Mutating a nanobody against FliT from Marinobacterium

The nanobody covers a helical face of Protein FliT from Marinobacterium. On this surface, leucine and isoleucine side chains lie among charged and polar ones, so a binder meets hydrophobic patches, acidic groups and arginines within a short distance of each other. Nothing here has been tested at the bench: the structures and all effects on binding are model predictions.

Target sequence: MKPIQECALRLLQSTLALVDAAKAGELSSIDSIQQQRQHLIAELDLLSHQPDDEETLLQIRRIIEQSRELENQASSLLQQQRDEANRTLSKLKVSKKARKAYGEF

Starting nanobody, 124 residues: QVQLVESGGGLVQPGGSLRLSCAASGFNILIYSMAWFRQAPGKEREGVSWLEGLRSPPTYVDSVKDRFTISRHNANNTVYLQMNMLKPEDTAIYYCAASRSFSGARRPEDFQYWGQGTQVTVSS

A model of the two together, with the target as the first chain:
């Protein structure tokens, strides 16, 4: 297996781990996985400076597309968790205002 | 050495057409997100069109939708922007850009590789 193919597969694997960590809400795991992903992205960039055959490049592109879809999924999961927390905080603030209004009657 | 070189700009009358080319060397455009940006005098650089993936359709800023078409030609490592029904407000320097982040690249700061630009002027 060519180094660029191996690098792309490692990026995919690390992105799968990112989705798993996002589902679990493990913030420290997310930071570590993102650092590994950034290193793999930089390596993939360098390896892509070498000529390669079209079939290899198409395979790499498909793996990159899968990784992009997974990254979007992980980001969506984390945003949903943030939005739910914000709605909970907003409900608590509204309830607090309502209690204060009634108590001042 | 990574390089993007735009060509195909020029002076054209309103309603005319131009085809811009972005020839890449030193890397394979197939595995990067590619985009066209433009900058009119006194304005900030704005995105025009994006090629983000094999399965995702190209996207466009609303002002050029249905007039401009971005495409990729892998055999010559080149991205094209076909510009039809050109208007005076399309007058700008057009830049080709590539992003190594491979996802979510929309704003200029998301792109690491840039061409020098090609001037497009739409005037009577």
């Amino acid at each position: 297996m060519k180094p660029i193919q191996e690098c792309a597969l490692r990026l995919l694997q690390s992105t799968l781990a990112l989705v798993d960590a996002a589902k679990a809400g493990e913030l420290s795991s997310i930071d570590s996985i993102q650092q590994q992903r950034q290193h793999l992205i930089a390596e993939l960039d360098l390896l892509s400076h070498q000529p390669d055959d079209e079939e290899t490049l198409l395979q790499i592109r498909r793996i990159i597309e899968q990784s992009r879809e997974l990254e979007n999924q992980a980001s969506s999961l984390l945003q949903q968790q943030r939005d739910e927390a914000n709605r909970t905080l907003s409900k608590l603030k509204v309830s607090k205002k309502a209690r204060k209004a009634y108590g001042e009657f | 050495q990574v390089q993007l070189v735009e060509s195909g700009g020029g002076l054209v009358q309103p309603g005319g057409s131009l085809r811009l080319s972005c020839a890449a060397s030193g890397f394979n455009i197939l595995i990067y997100s590619m985009a066209w940006f433009r900058q009119a005098p006194g304005k900030e650089r704005e995105g025009v069109s994006w090629l983000e993936g094999l399965r995702s359709p190209p996207t466009y800023v609303d002002s050029v939708k249905d007039r401009f078409t971005i495409s990729r030609h892998n055999a010559n490592n080149t991205v094209y922007l076909q510009m039809n029904m050109l208007k005076p407000e399309d007058t700008a320097i057009y830049y080709c850009a590539a992003s190594r982040s491979f996802s979510g690249a929309r704003r200029p700061e998301d792109f690491q590789y840039w061409g020098q630009g090609t001037q497009v002027t739409v005037s009577s």

Residues are numbered sequentially along each chain, not by an antibody scheme. In the starting design, the nanobody's CDR1 loop lies against the target's Asp45, Ser48, Leu57, Leu58, Ile60 and Arg61. CDR2 meets Arg61, Glu65 and Arg68, while CDR3 reaches Ile41, Leu44, Asp45, Ile64 and Glu71. Framework residue Val2 rests against the target's His49. Each mutant carries a single mutation in the nanobody and is compared with the best design so far, which at the outset is the starting design.

Leu54 to Tyr, in CDR2, gives a large predicted loss of binding. The leucine lies against the target's Arg61 and Glu65, and its backbone forms a hydrogen bond with Glu65. With tyrosine there is no reliable model of the complex, so the new contacts are unknown. A bulky, rigid ring may be hard to fit between these long target side chains without displacing the loop. Leu54 stays.

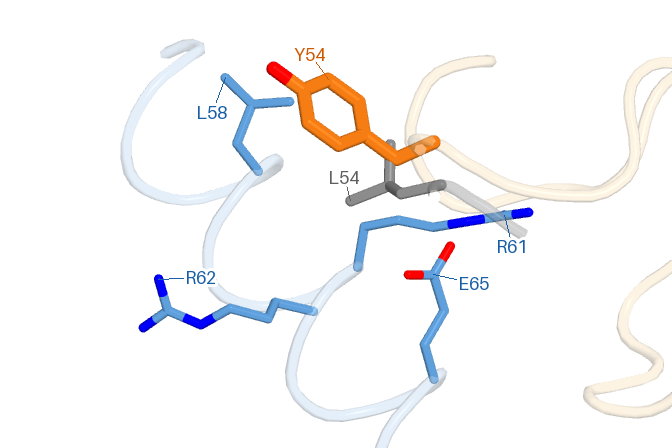
Leu54 to Tyr beside the target's Leu58, Arg61, Arg62 and Glu65, with the old side chain in gray, the new one in orange and target residues in blue. Throughout, dashed lines are the polar contacts of just the one model drawn; a bond that most other predictions lack is treated as absent in the text.

Tyr32 to His, in CDR1, is predicted to weaken binding greatly. The tyrosine hydrogen-bonds to the target's Ser48 and to both the side chain and backbone of Asp45, packs against those residues, and bonds to Arg61 through its own backbone. The histidine mutant has no dependable bound arrangement. Although histidine is also aromatic and polar, it is shorter and probably cannot reach the partners that the tyrosine hydroxyl does. The mutation is dropped.

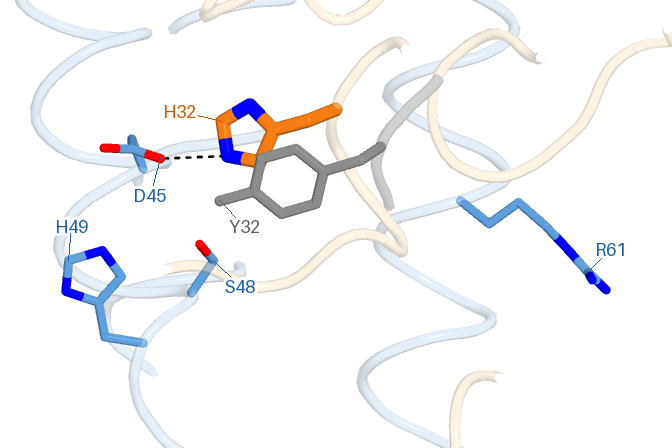
Tyr32 to His, with the target's Asp45, Ser48, His49 and Arg61.

A large predicted loss follows from Tyr113 to Leu in CDR3. This tyrosine also rests against the target's Asp45 and hydrogen-bonds to it. A leucine side chain cannot make that bond, and it would offer only hydrocarbon to a charged carboxylate. This is a plausible cause, though the mutant's position on the target is too uncertain to confirm it. The starting design remains the best so far.

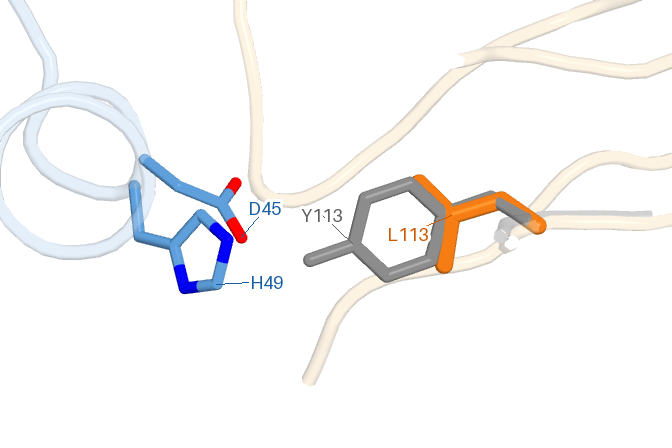
Tyr113 to Leu, overlaid on the earlier design's pose, near the target's Asp45 and His49.

Gly104 to Asp, also in CDR3, is predicted to strengthen binding. The glycine has no persistent contact with the target, whereas the aspartate forms a salt bridge with Arg68 and a hydrogen bond with Asn72. Nearby, the nanobody's Phe102 adds packing against the target's Asp45. The likely explanation is that a short acidic side chain puts an unused position to work, facing a positive charge and an amide that can donate a hydrogen bond. This mutant becomes the best design so far, and Asp104 is carried forward.

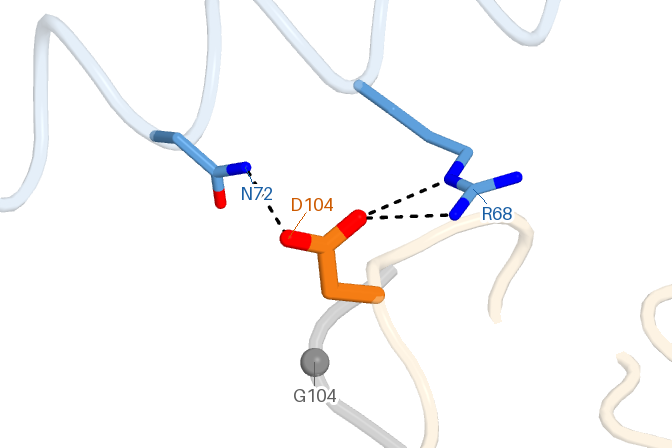
Gly104 to Asp, with the target's Arg68 and Asn72.

With Gly53 to Tyr in CDR2, binding is predicted to weaken sharply. The glycine only grazes the target's Arg61 and Glu65, and the tyrosine mutant cannot be placed on the target with confidence. Light contact need not mean free space: the backbone may run too close to the helix to admit a ring, or the loop may rely on a conformation that glycine adopts most easily. Gly53 is retained.

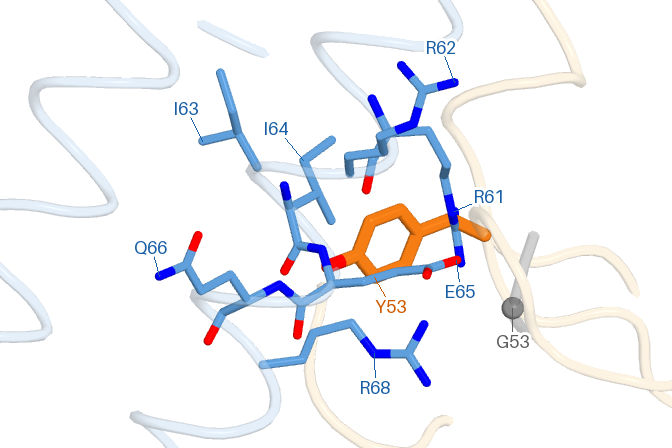
Gly53 to Tyr, overlaid on the earlier design's pose, alongside target residues including Arg61, Ile64, Glu65 and Arg68.

Ile31 to Thr, in CDR1, produces a large predicted loss. The isoleucine nestles against the target's Ser48, Leu57 and Ile60, with a hydrogen bond from its backbone to Arg61. No trustworthy complex emerges for the mutant. Threonine keeps the branched shape but is smaller and carries a hydroxyl, so it would presumably fill this largely hydrophobic site less well and bring a polar group into it. The isoleucine is kept.

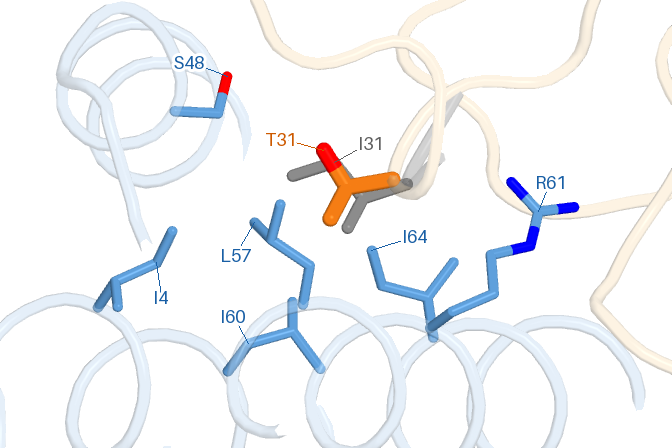
Ile31 to Thr, overlaid on the earlier design's pose, with the target's Ser48, Leu57, Ile60, Arg61 and Ile64.

Ser103 to Ile, in CDR3, is predicted to weaken binding severely. The serine forms a hydrogen bond with the target's Glu71, while the way the isoleucine mutant would sit is unresolved. Replacing a small hydroxyl-bearing side chain with a branched hydrocarbon removes a partner for the glutamate and may also crowd the loop beside Asp104. The best design so far is unchanged.

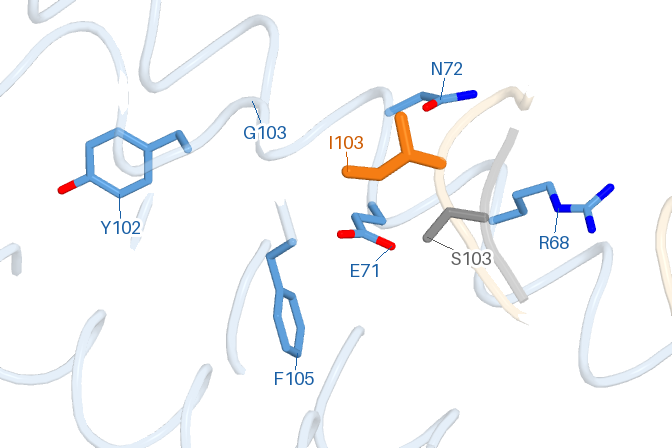
Ser103 to Ile, near target residues including Arg68, Glu71 and Asn72.

For Leu54 to Pro, the result is a predicted loss. In the best design so far, the leucine packs against the target's Leu58, Arg61 and Glu65 and keeps its backbone hydrogen bond to Glu65. Proline retains only the packing against Arg61. It has no backbone NH to donate and it restricts the shape of the loop, which could explain the missing bond. In CDR3, Phe102 also loses its contact with the target's Asp45 and Asp104 its bond to Asn72, suggesting a shift that extends beyond CDR2. Proline is not adopted.

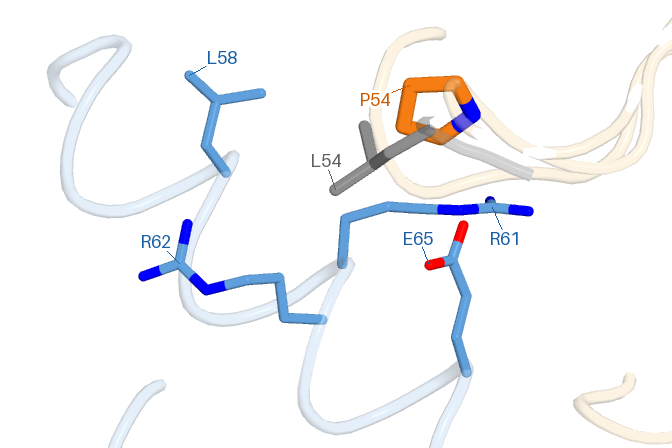
Leu54 to Pro, with the target's Leu58, Arg61, Arg62 and Glu65.

Phe102 to Met, in CDR3, is predicted to weaken binding. The phenylalanine sits against the target's Ile41, Leu44, Asp45 and Ile64, the main hydrophobic patch under this loop. Methionine keeps Ile41 and Ile64 and reaches the target's Leu11, but gives up Leu44 and Asp45. The hydrogen bond from the nanobody's Asp104 to Asn72 disappears as well. A slim, flexible chain appears to cover the patch less effectively than a flat ring, and Phe102 stays.

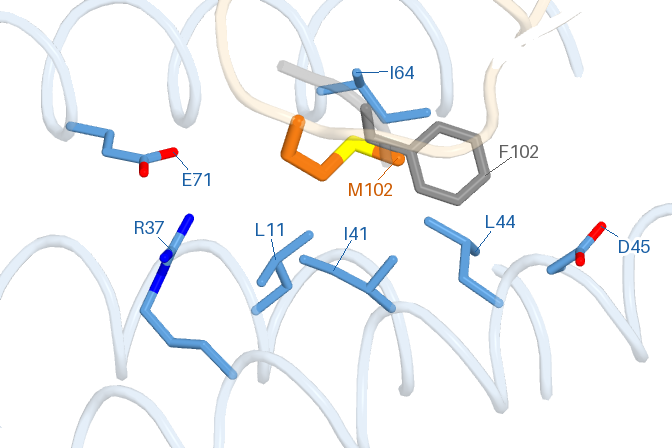
Phe102 to Met, among target residues including Leu11, Ile41, Leu44, Asp45 and Ile64.

Phe102 to Tyr brings a predicted loss too. The ring still meets the target's Ile41, Leu44 and Ile64 and adds Leu11 and Arg68, but no longer packs against Asp45. Elsewhere, the nanobody's Leu54 loses its packing against Glu65, Asp104 loses its bond to Asn72, and the nanobody's Arg72 comes close to the like-charged Arg61 of the target. The added hydroxyl finds no hydrogen-bond partner on the target, and accommodating it may push the nanobody slightly out of position. The tyrosine is set aside.

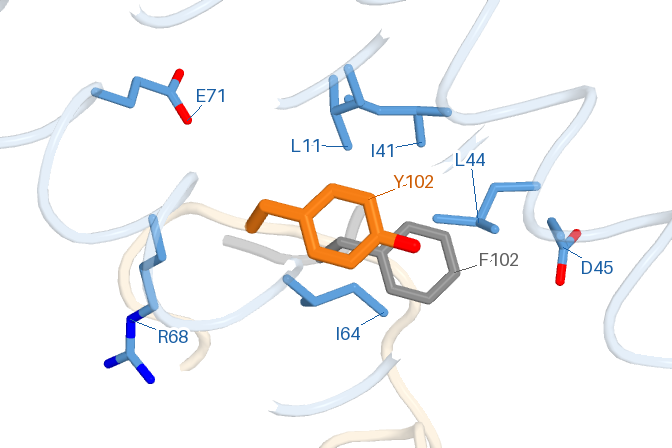
Phe102 to Tyr, with the target's Leu11, Ile41, Leu44, Asp45, Ile64 and Arg68.

Phe102 to Ile results in a large predicted loss. The phenylalanine's packing against the target's Ile41, Leu44, Asp45 and Ile64 gives way to a complex too uncertain to interpret. Isoleucine is hydrophobic, but it is short and branches next to the backbone, so it may fail to reach across the patch. Together, the methionine, tyrosine and isoleucine mutants suggest that this site selects for the shape of an unsubstituted ring as well as for hydrophobicity. Phenylalanine remains in place.

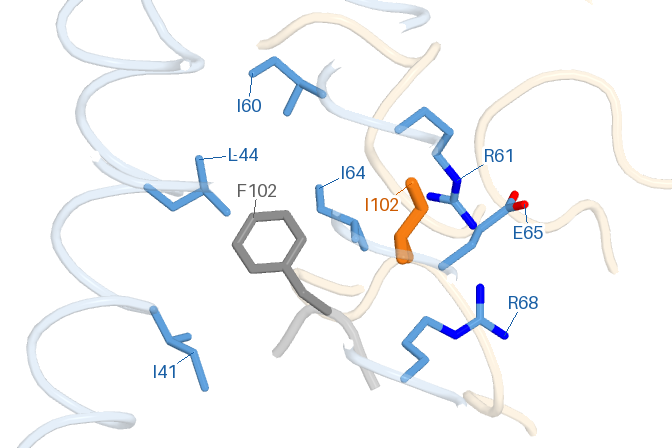
Phe102 to Ile, overlaid on the earlier design's pose, near target residues including Ile41, Leu44 and Ile64.

Ser101 to Thr, in CDR3, yields a predicted gain. Both serine and threonine merely brush the target's Ile41, so the contacts do not explain the result. The extra methyl group might steady the loop next to Phe102, but that is conjecture. Thr101 joins Asp104 in the best design so far.

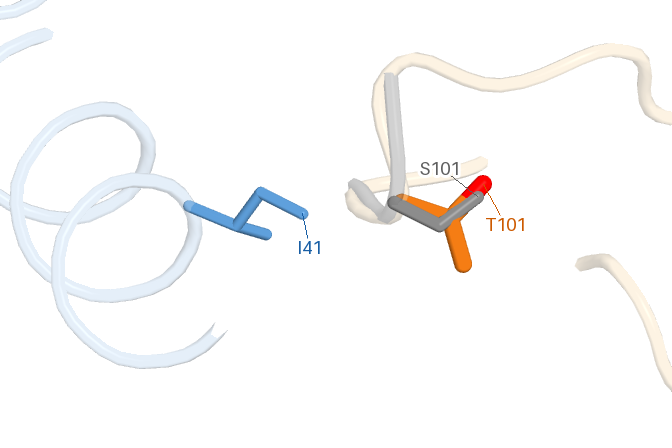
Ser101 to Thr, beside the target's Ile41.

Gly53 to Tyr, repeated with Thr101 present, is again predicted to weaken binding greatly. The glycine still makes only slight contact with the target's Arg61 and Glu65, and the mutant again lacks a credible bound position. The change in CDR3 seems to have done nothing to make room for a ring in CDR2, so glycine stays.

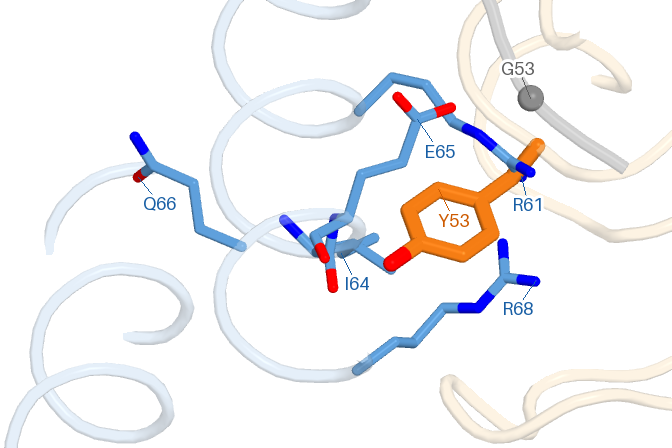
Gly53 to Tyr, overlaid on the earlier design's pose, with the target's Arg61, Ile64, Glu65, Gln66 and Arg68.

Leu54 to Glu leaves predicted binding about the same. The glutamate gives up the leucine's packing against the target's Leu58, Arg61 and Glu65, but forms a salt bridge with Arg62 and preserves the backbone hydrogen bond to Glu65. It also brings its negative charge near that of Glu65, and the nanobody's Tyr32 loses its backbone bond to Arg61. These effects appear to cancel. Set beside tyrosine and proline, the result suggests that position 54 tolerates a flexible, medium-sized side chain that leaves the backbone bond intact. With no clear advantage for glutamate, Leu54 is kept.

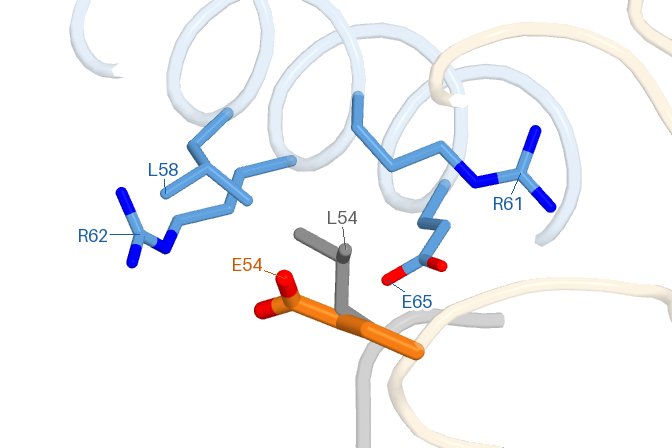
Leu54 to Glu, with the target's Leu58, Arg61, Arg62 and Glu65.

Arg100 to Thr, in CDR3, is predicted to strengthen binding. The arginine packs against the target's Asp45 and forms a salt bridge with it, while threonine keeps the packing alone. The contacts therefore offer no direct reason for the gain. One possibility is that the salt bridge does not repay the cost of immobilizing and desolvating a long charged side chain, particularly as the nanobody's Tyr32 and Tyr113 already supply Asp45 with hydrogen bonds. Thr100 is carried forward with Thr101 and Asp104.

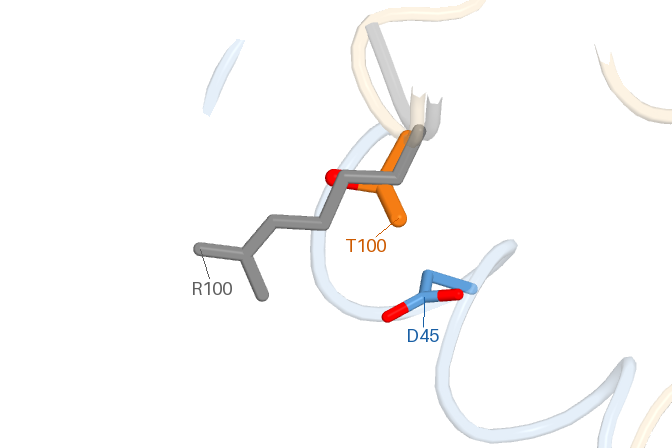
Arg100 to Thr, beside the target's Asp45.

Gly53 to Tyr, on the design that now includes Thr100, once more gives a large predicted loss. Here the glycine lightly touches the target's Arg68 as well as Arg61 and Glu65, and the tyrosine mutant still has no well-defined complex. The same outcome on different CDR3 sequences points to a local limit on space or backbone shape in CDR2. The mutation is not taken up.

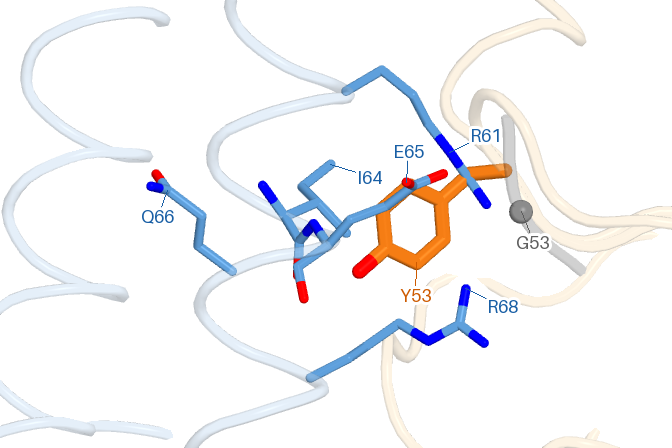
Gly53 to Tyr, overlaid on the earlier design's pose, near the target's Arg61, Ile64, Glu65, Gln66 and Arg68.

Thr100 to Glu is predicted to weaken binding by a wide margin. The threonine rests against the target's Asp45, and the glutamate mutant cannot be positioned reliably. A carboxylate here would probably be repelled by Asp45 and could disturb the tyrosine hydrogen bonds around it. Across the residues tried at position 100, a compact neutral one fares best, a long positive one is workable and a negative one is strongly disfavored. Thr100 stays.

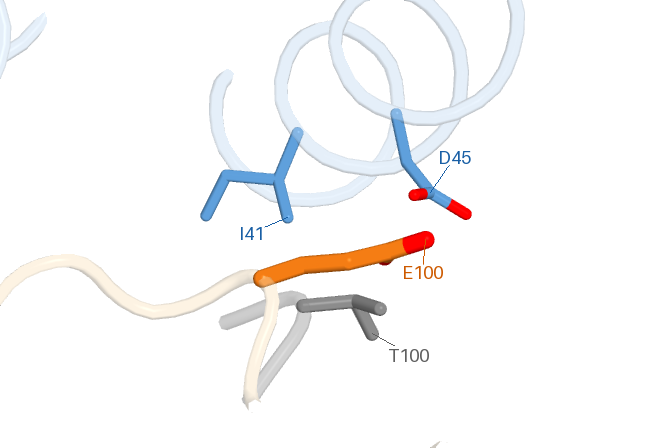
Thr100 to Glu, overlaid on the earlier design's pose, with the target's Ile41 and Asp45.

The best design overall combines Arg100 to Thr, Ser101 to Thr and Gly104 to Asp, all in CDR3. It shows a large predicted gain over the starting nanobody, and its interface is modelled with confidence.

Final sequence: QVQLVESGGGLVQPGGSLRLSCAASGFNILIYSMAWFRQAPGKEREGVSWLEGLRSPPTYVDSVKDRFTISRHNANNTVYLQMNMLKPEDTAIYYCAASTTFSDARRPEDFQYWGQGTQVTVSS

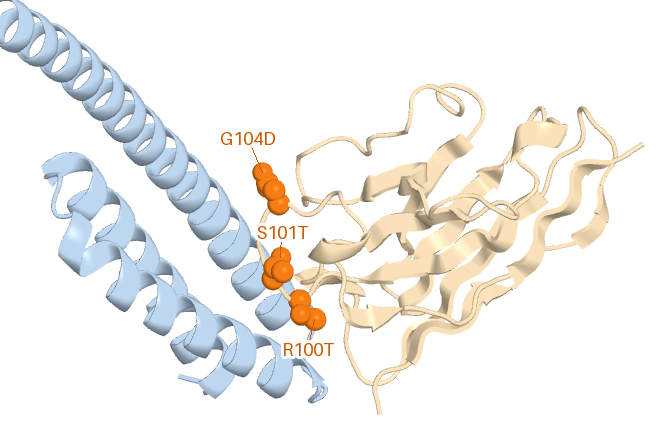
The whole final complex, with the target in pale blue, the nanobody in pale orange and the side chains that differ from the start as orange spheres.

On this face of FliT, the predictions favor close-fitting hydrophobic side chains bordered by well-placed polar ones. The nanobody's Phe102 suits the patch formed by the target's Ile41, Leu44 and Ile64, and Ile31 suits the site by Leu57 and Ile60. Around the target's Asp45, the preference is for neutral partners: hydrogen bonds from Tyr32 and Tyr113, and a compact threonine at position 100. Threonine is also preferred to serine at 101, for reasons the contacts leave open. Further along the surface, a small hydrogen-bond donor at 103 serves the target's Glu71, and an aspartate at 104 engages Arg68 and Asn72. In CDR2, the predictions favor glycine at 53 and either leucine or glutamate at 54, with the backbone free to bond to the target's Glu65. They disfavor tyrosine at 53 or 54, proline at 54, an acid facing Asp45, hydrocarbon in place of the hydrogen-bonding groups at 103 and 113, and even conservative-looking substitutes for Ile31, Tyr32 and Phe102.